# Substitutions in a nanobody modelled against a Catellatospora PIN domain protein

The target was a PIN domain-containing protein from Catellatospora, possibly represented by just one of its domains. The binder was a 112-residue nanobody (VHH).

Target sequence: MNIHVVLDSSALAAYARLDSLAVGELITVVAENGGTVGVPAPVFADTYRVVDGDERKRLTRLLTDDLYTLILPMLADDLLDVAELSLRLPLPLAHAVTQTRRHGASLATFEPGTVRADLDDYDVLSLN

Starting nanobody: EVQLVESGGGLVQAGGSLRLSCVASGIDIKYHYLAWYRQPPGNERDWVATIIGRNTMYADSVKGRFTVSRDNAKNTLYLQMNSLEPEDTATYYCWDLQNDIWGQGTLVTVSS

Predicted starting complex, target first:
Amino acid sequence: MNIHVVLDSSALAAYARLDSLAVGELITVVAENGGTVGVPAPVFADTYRVVDGDERKRLTRLLTDDLYTLILPMLADDLLDVAELSLRLPLPLAHAVTQTRRHGASLATFEPGTVRADLDDYDVLSLN
Amino acid sequence: EVQLVESGGGLVQAGGSLRLSCVASGIDIKYHYLAWYRQPPGNERDWVATIIGRNTMYADSVKGRFTVSRDNAKNTLYLQMNSLEPEDTATYYCWDLQNDIWGQGTLVTVSS
Repeated sequence: MNIHVVLDSSALAAYARLDSLAVGELITVVAENGGTVGVPAPVFADTYRVVDGDERKRLTRLLTDDLYTLILPMLADDLLDVAELSLRLPLPLAHAVTQTRRHGASLATFEPGTVRADLDDYDVLSLN
Repeated sequence: EVQLVESGGGLVQAGGSLRLSCVASGIDIKYHYLAWYRQPPGNERDWVATIIGRNTMYADSVKGRFTVSRDNAKNTLYLQMNSLEPEDTATYYCWDLQNDIWGQGTLVTVSS
């Protein structure tokens, strides 16, 4: 599985709310170019809590459409890395950073400043 | 203003090599989803190769022969094309997803 891009909560919320078309376009282009966009499980859960019912329907479709996205689980192998980051970062973001590193991916975000201490610049895809 | 300018195209014999460059201005390419596309004469534009972060992806038709890379200090995207075939004849374009901007293209002609 070639996870080339990982979404954080800012990206997933924008996708669900249709605040920007950039995330939907990114998902489509990555899939057409032979990669996969990863959605960290805690990012999905965090976003679901803060969006409305119609926006939740958009998120739920991600669970059933394996062609374009993959939900990234929180696994025992990553727990210490996630736990250490979560001392400074919200848990969803800590997991997203860990998954970005694990897969050698880029983190897609509208808030690149929140991860500058934790990811090299070229591992950050700024959606601004 | 964001601009992408391709260069390095030309006439080459089958089996030969070329290196294309795409110089960017108005963006910092290290943060961007960048790709090469090509348009063969009389045909639609086809995806060739992509680079994002540490990842590269290639169309099946060029895999093993072409290598995409970048030099962030020069703000330049490259396409190294080896073992060229007549079917690789096309105008080659670089593309930036975030701005949806294309260069003007550079023509590659591969003769038999």

The site comprised a helical face of the target (Leu26, Val29, Val30 and Asn33), the region around His4 and Gly104 to Ser106, and a partly acidic segment from Asp120 to Ser126. Residues were numbered sequentially along each chain, not by an antibody scheme.

All structures and binding effects described here were computed, and none was measured. Each trial was made from, and compared with, the best design so far, termed the parent.

## CDR2 and its neighbouring loops

Trial 1 made the CDR2 substitution Gly53Leu, where the glycine had only grazed target Ser106 and Tyr122. The predicted verdict was a large loss. The variant could not be placed reliably on the target. Position 53 probably lacked room for a side chain, or required a backbone conformation that glycine adopts most easily.

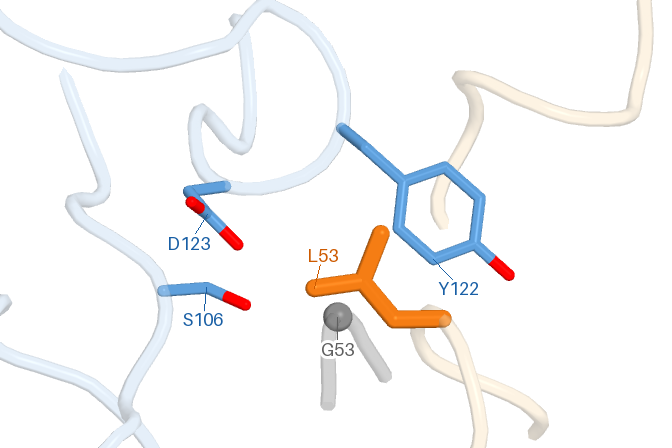
Gly53Leu is shown with the old residue in gray, the new side chain in orange, and target Ser106, Tyr122 and Asp123 in blue. In every panel, a dashed line is a polar contact in that particular model; the text counts only contacts that most of the models share.

Trial 2 introduced Tyr33Pro in CDR1. The tyrosine had rested against target Leu26, Val29 and Val30 and hydrogen-bonded to target Asn33. The substitution rendered the nanobody a weaker predicted binder, with no well-defined binding mode. Proline offers neither an aromatic surface nor a hydroxyl, and it may also have distorted the backbone.

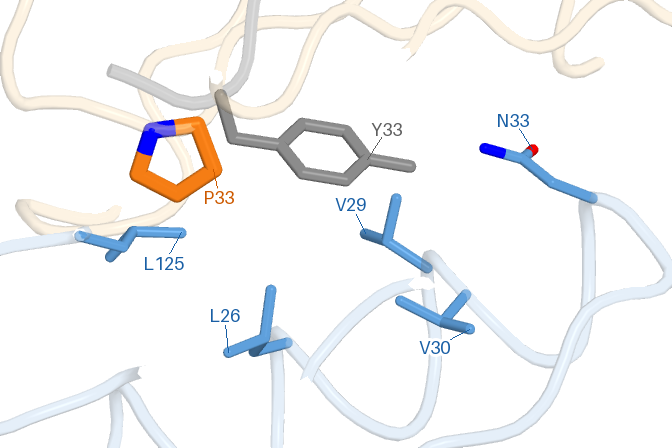
Tyr33Pro is shown with target Leu26, Val29, Val30, Asn33 and Leu125.

Trial 3 tested Ile52Phe, replacing a CDR2 side chain that lay against target Ser106 and Leu125. For this binder, the substitution was predicted to hinder binding. No dependable complex emerged, suggesting that the rigid ring was too bulky for the space.

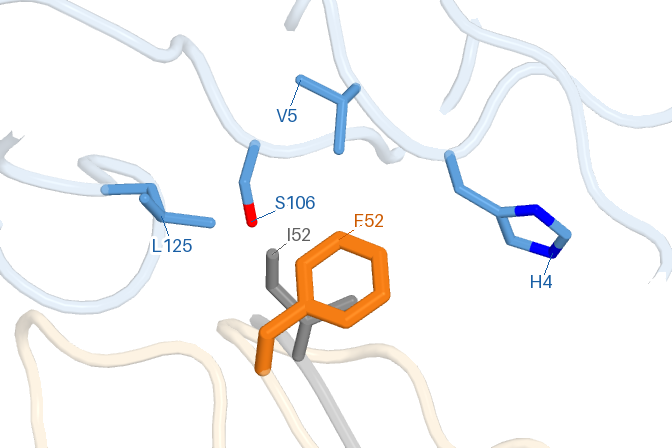
Ile52Phe is shown with target His4, Val5, Ser106 and Leu125.

Trial 4 combined Gly53Val with Gln98Glu in CDR3. The glycine had lightly touched target Ser106 and Tyr122, and the glutamine had hydrogen-bonded to the backbone of target Ser126. Should both be made, recognition of the target was expected to deteriorate sharply. The variant's placement was uncertain. Crowding at position 53 would agree with trial 1, although the new charge at position 98 could also have contributed.

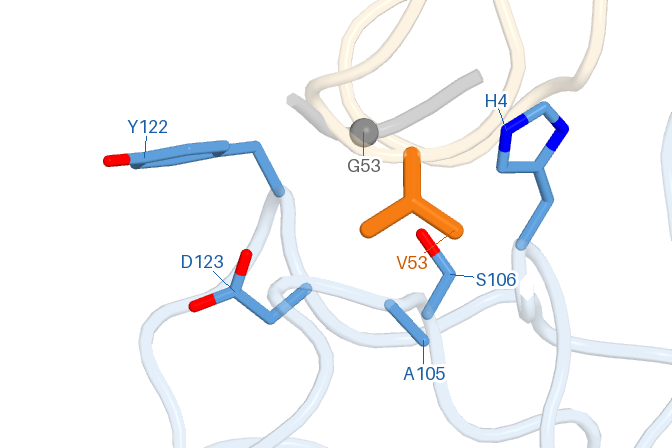
Gly53Val is shown with the variant laid onto the parent's pose, near target His4, Ser106, Tyr122 and Asp123.

Trial 5 made Ile52Val, again replacing the isoleucine that met target Ser106 and Leu125. Computed scoring placed it above the parent, and it was carried forward. Valine kept only the Leu125 contact, while binder Asp100 came near the like-charged target Glu25. Neither change explained the gain, though a smaller side chain may have let CDR2 settle more comfortably, consistent with the phenylalanine result.

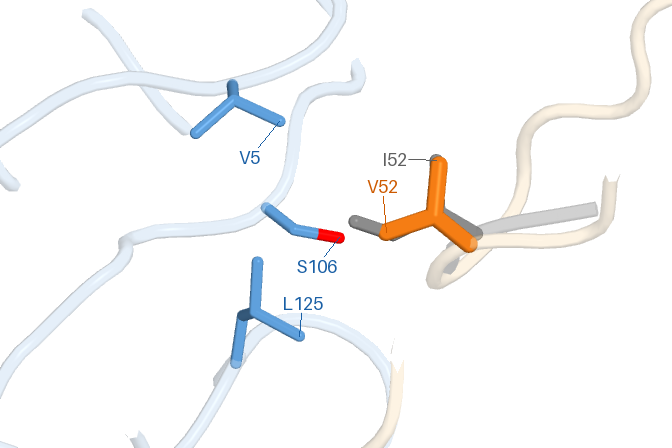
Ile52Val is shown with target Val5, Ser106 and Leu125.

## The loops facing target Asp120 to Ser126

Trial 6 paired Tyr31Gly in CDR1 with Arg54Gly in CDR2. The tyrosine had packed against and hydrogen-bonded to target Asp121, and its backbone had bonded to that of target Ser126. The arginine had formed salt bridges with target Asp120 and Asp123. The double change seemed to hurt predicted binding severely, and no reliable arrangement was found. Both side chains had engaged the acidic segment, so this trial alone could not separate their effects.

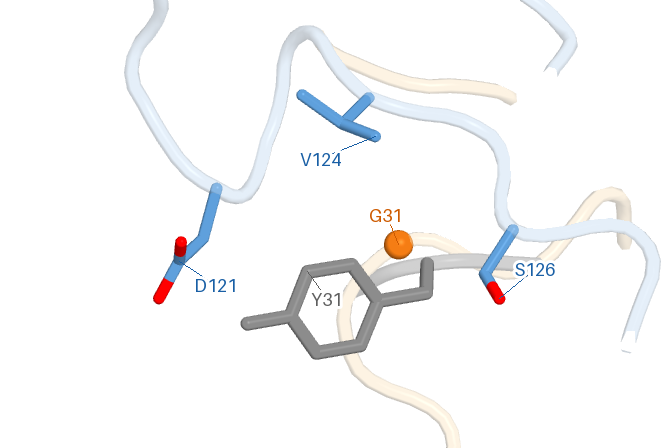
Tyr31Gly is shown with target Asp121, Val124 and Ser126.

Trial 7 assessed Tyr31Gly alone, replacing the same partner of target Asp121 and Ser126. The computed verdict was a gain, and the variant became the parent. Gly31 merely skimmed target Asp121, Tyr122 and Val124 to Ser126, and binder Val52 ceased to pack against target Leu125. The contacts did not account for the gain, though glycine may have relieved loop strain. The comparison pointed to Arg54Gly as the damaging substitution in trial 6.

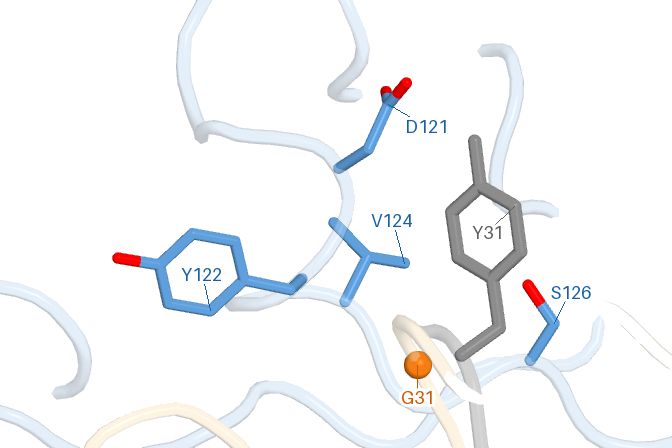
Tyr31Gly is shown with target Asp121, Tyr122, Val124 and Ser126.

Trial 8 introduced Gly53Asp at the glycine bordering target Ser106 and Tyr122. It rendered the nanobody far less potent in predicted binding, and its orientation on the target was unresolved. Repulsion from the acidic segment was possible, but the similar result with uncharged leucine favored an explanation based on space or backbone shape.

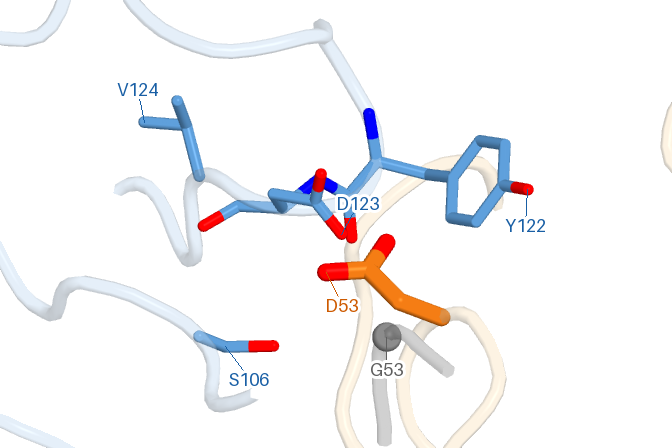
Gly53Asp is shown with the variant laid onto the parent's pose, near target Ser106, Tyr122, Asp123 and Val124.

## CDR3 on the helical face and CDR1 on the acidic segment

Trial 9 tested Leu97Ile in CDR3, where the leucine had nestled against target Leu26 and Val29. For this binder, the substitution greatly hindered modelled binding. Isoleucine kept both contacts and also reached target Glu25. Elsewhere, binder Val52 regained target Leu125, but binder Tyr33 lost its hydrogen bond to target Asn33. Branching nearer the backbone may have shifted the nanobody on the helix, at a cost the added contacts did not repay.

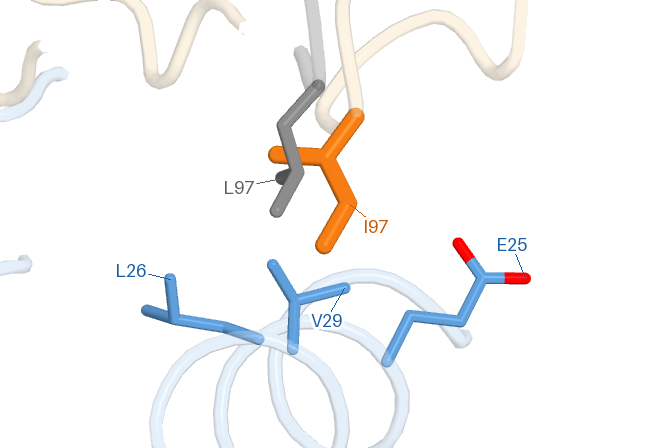
Leu97Ile is shown with target Glu25, Leu26 and Val29.

Trial 10 made Lys30Ile in CDR1. The lysine had lain against target Asp121 and Tyr122 and formed a salt bridge with that aspartate. With this substitution, recognition of the target was expected to improve, and it was retained. Isoleucine preserved both packing contacts without the salt bridge. Exposed ion pairs often contribute little, and a less flexible, nonpolar side chain may have covered this surface more favorably.

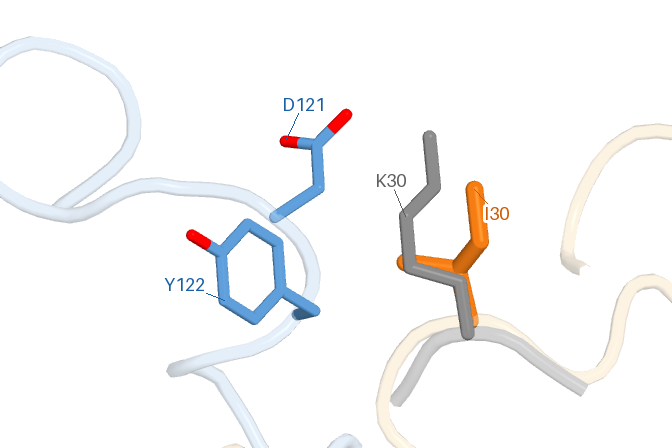
Lys30Ile is shown with target Asp121 and Tyr122.

Trial 11 introduced Trp95Tyr in CDR3, where the tryptophan had contacted target Glu25 and Val29. The prediction placed it far below the parent. Tyrosine made no lasting contact with the target, probably because its smaller ring could not span the distance to the helix.

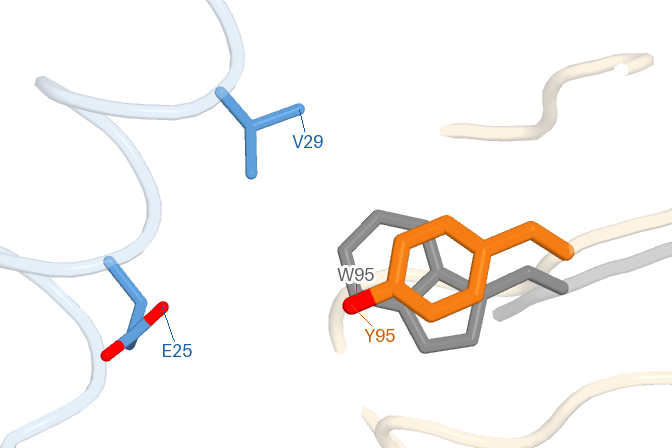
Trp95Tyr is shown with target Glu25 and Val29.

## CDR2 positions 53 to 56 and the other loops

Trial 12 tested Asn55Trp in CDR2. The asparagine had leaned on target His4 and hydrogen-bonded to the backbone of target Gly104. The change seemed to hurt computed binding. Tryptophan maintained both interactions and added contact with target Asn2, so the contacts left the loss unexplained. Accommodating the large ring may have strained the loop.

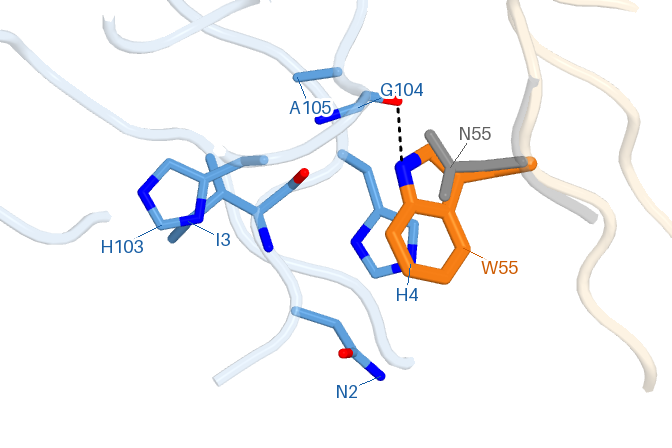
Asn55Trp is shown with target Asn2, His4, Gly104 and their neighbours.

Trial 13 combined Ile30Leu and Gly53Arg. The isoleucine had covered target Asp121 and Tyr122, while the glycine had just brushed target Ser106 and Tyr122. The predicted verdict was a large loss, without a trustworthy model of the complex. Arginine was the likelier cause, given the other replacements of Gly53, but neither substitution was tested alone.

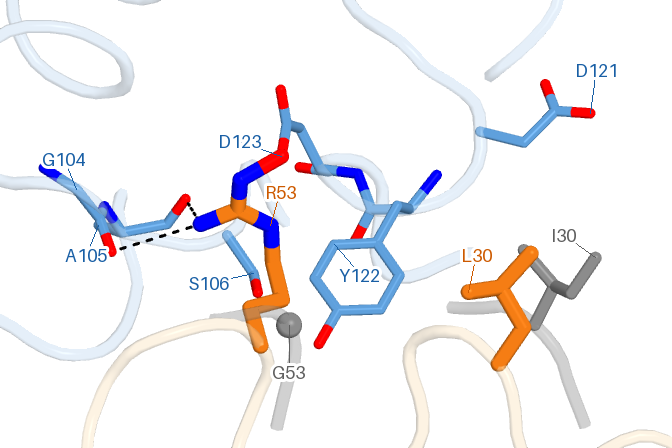
Gly53Arg and Ile30Leu are shown with target Gly104 to Ser106 and Asp121 to Asp123.

Trial 14 joined Thr56Glu in CDR2 with Asn99Ser in CDR3. Neither original residue had touched the target consistently. Together they rendered the nanobody a stronger predicted binder, and both were kept. The new residues also lacked persistent contacts, so the benefit may have been indirect, through loop shape or overall charge, and could not be assigned to either one.

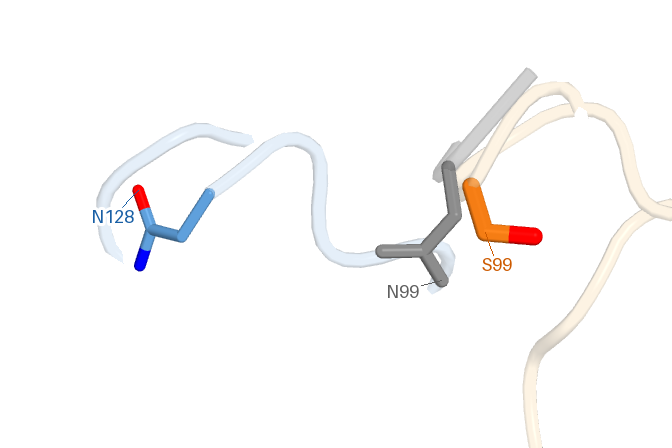
Asn99Ser is shown with target Asn128.

Trial 15 made Arg54Leu. In the parent, the arginine formed salt bridges with target Asp120 and Asp123, hydrogen-bonded to target Tyr122, and packed against the latter two. For this binder, the substitution was predicted to hinder binding greatly. Leucine retained only the packing against Tyr122. Together with trials 6 and 7, this suggested that the acidic patch needed the charge, reach and hydrogen-bond donors of arginine.

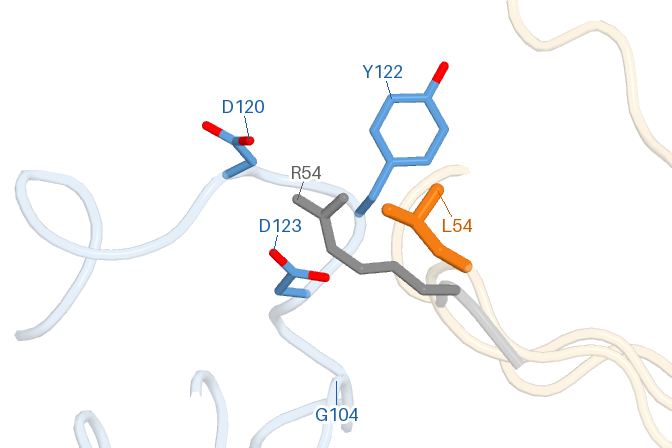
Arg54Leu is shown with target Gly104, Asp120, Tyr122 and Asp123.

Trial 16 introduced Trp95Val, replacing the CDR3 indole that now rested on target Val29. Should it be made, recognition was expected to deteriorate markedly. Valine held no stable target contact. Binder Tyr33 moved its hydrogen bond from target Asn33 to target His4 and packed against Asn33 instead, while binder Trp47 and Leu97 lost contact with target Asn33 and Leu26, respectively. As with tyrosine, the smaller residue apparently fell short of the helix, here also unsettling neighbouring contacts.

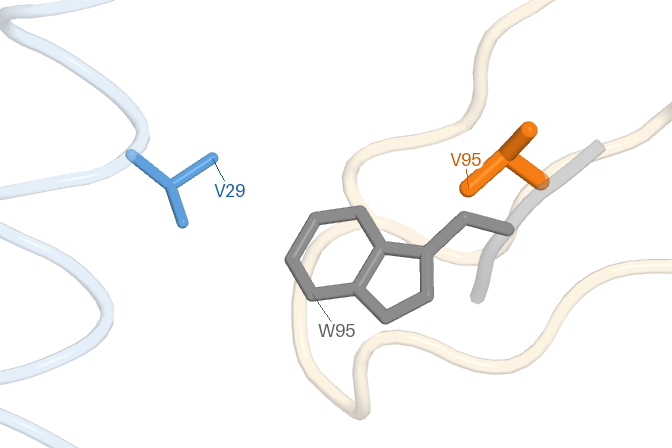
Trp95Val is shown with target Val29.

## The interface as a whole

The best design came from trial 14 and carried Lys30Ile, Tyr31Gly, Ile52Val, Thr56Glu and Asn99Ser. Its predicted binding was far better than that of the starting nanobody, and its interface was modelled with confidence.

Final nanobody: EVQLVESGGGLVQAGGSLRLSCVASGIDIIGHYLAWYRQPPGNERDWVATIVGRNEMYADSVKGRFTVSRDNAKNTLYLQMNSLEPEDTATYYCWDLQSDIWGQGTLVTVSS

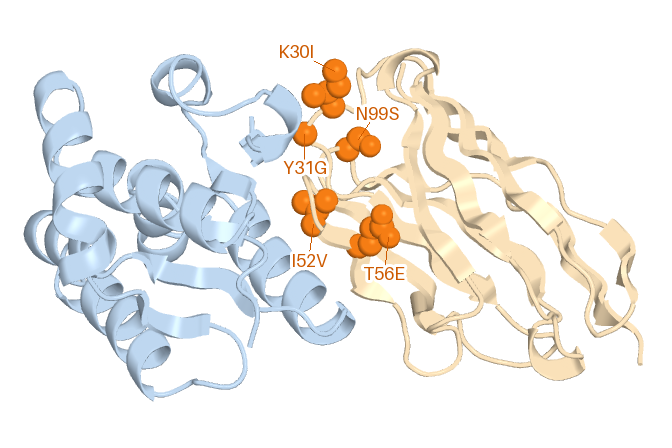
The whole final complex is shown with the target in pale blue, the binder in pale orange, and side chains that differ from the start as orange spheres.

On the target's helical face, the predictions favored aromatic and aliphatic side chains of specific shape: binder Tyr33, Trp95 and Leu97 around target Val29. Target Asn33 was held by hydrogen bonds from binder Tyr33 and Thr50 and by packing from framework Trp47. At the acidic segment, they favored a positively charged Arg54 and a nonpolar Ile30 on the binder. Binder Asn55 and Met57 covered target His4, while binder Asn55 and Gln98 bonded to the target backbone. Of these binder residues, Trp47, Thr50, Met57 and Gln98 were never varied individually.

The predictions also favored small binder residues nearby, namely glycine at positions 31 and 53 and valine at 52. They disfavored every variant with a side chain at 53, as well as bulky rings at 52 or 55, proline at 33, isoleucine at 97, smaller residues at 95 and removal of the arginine at 54.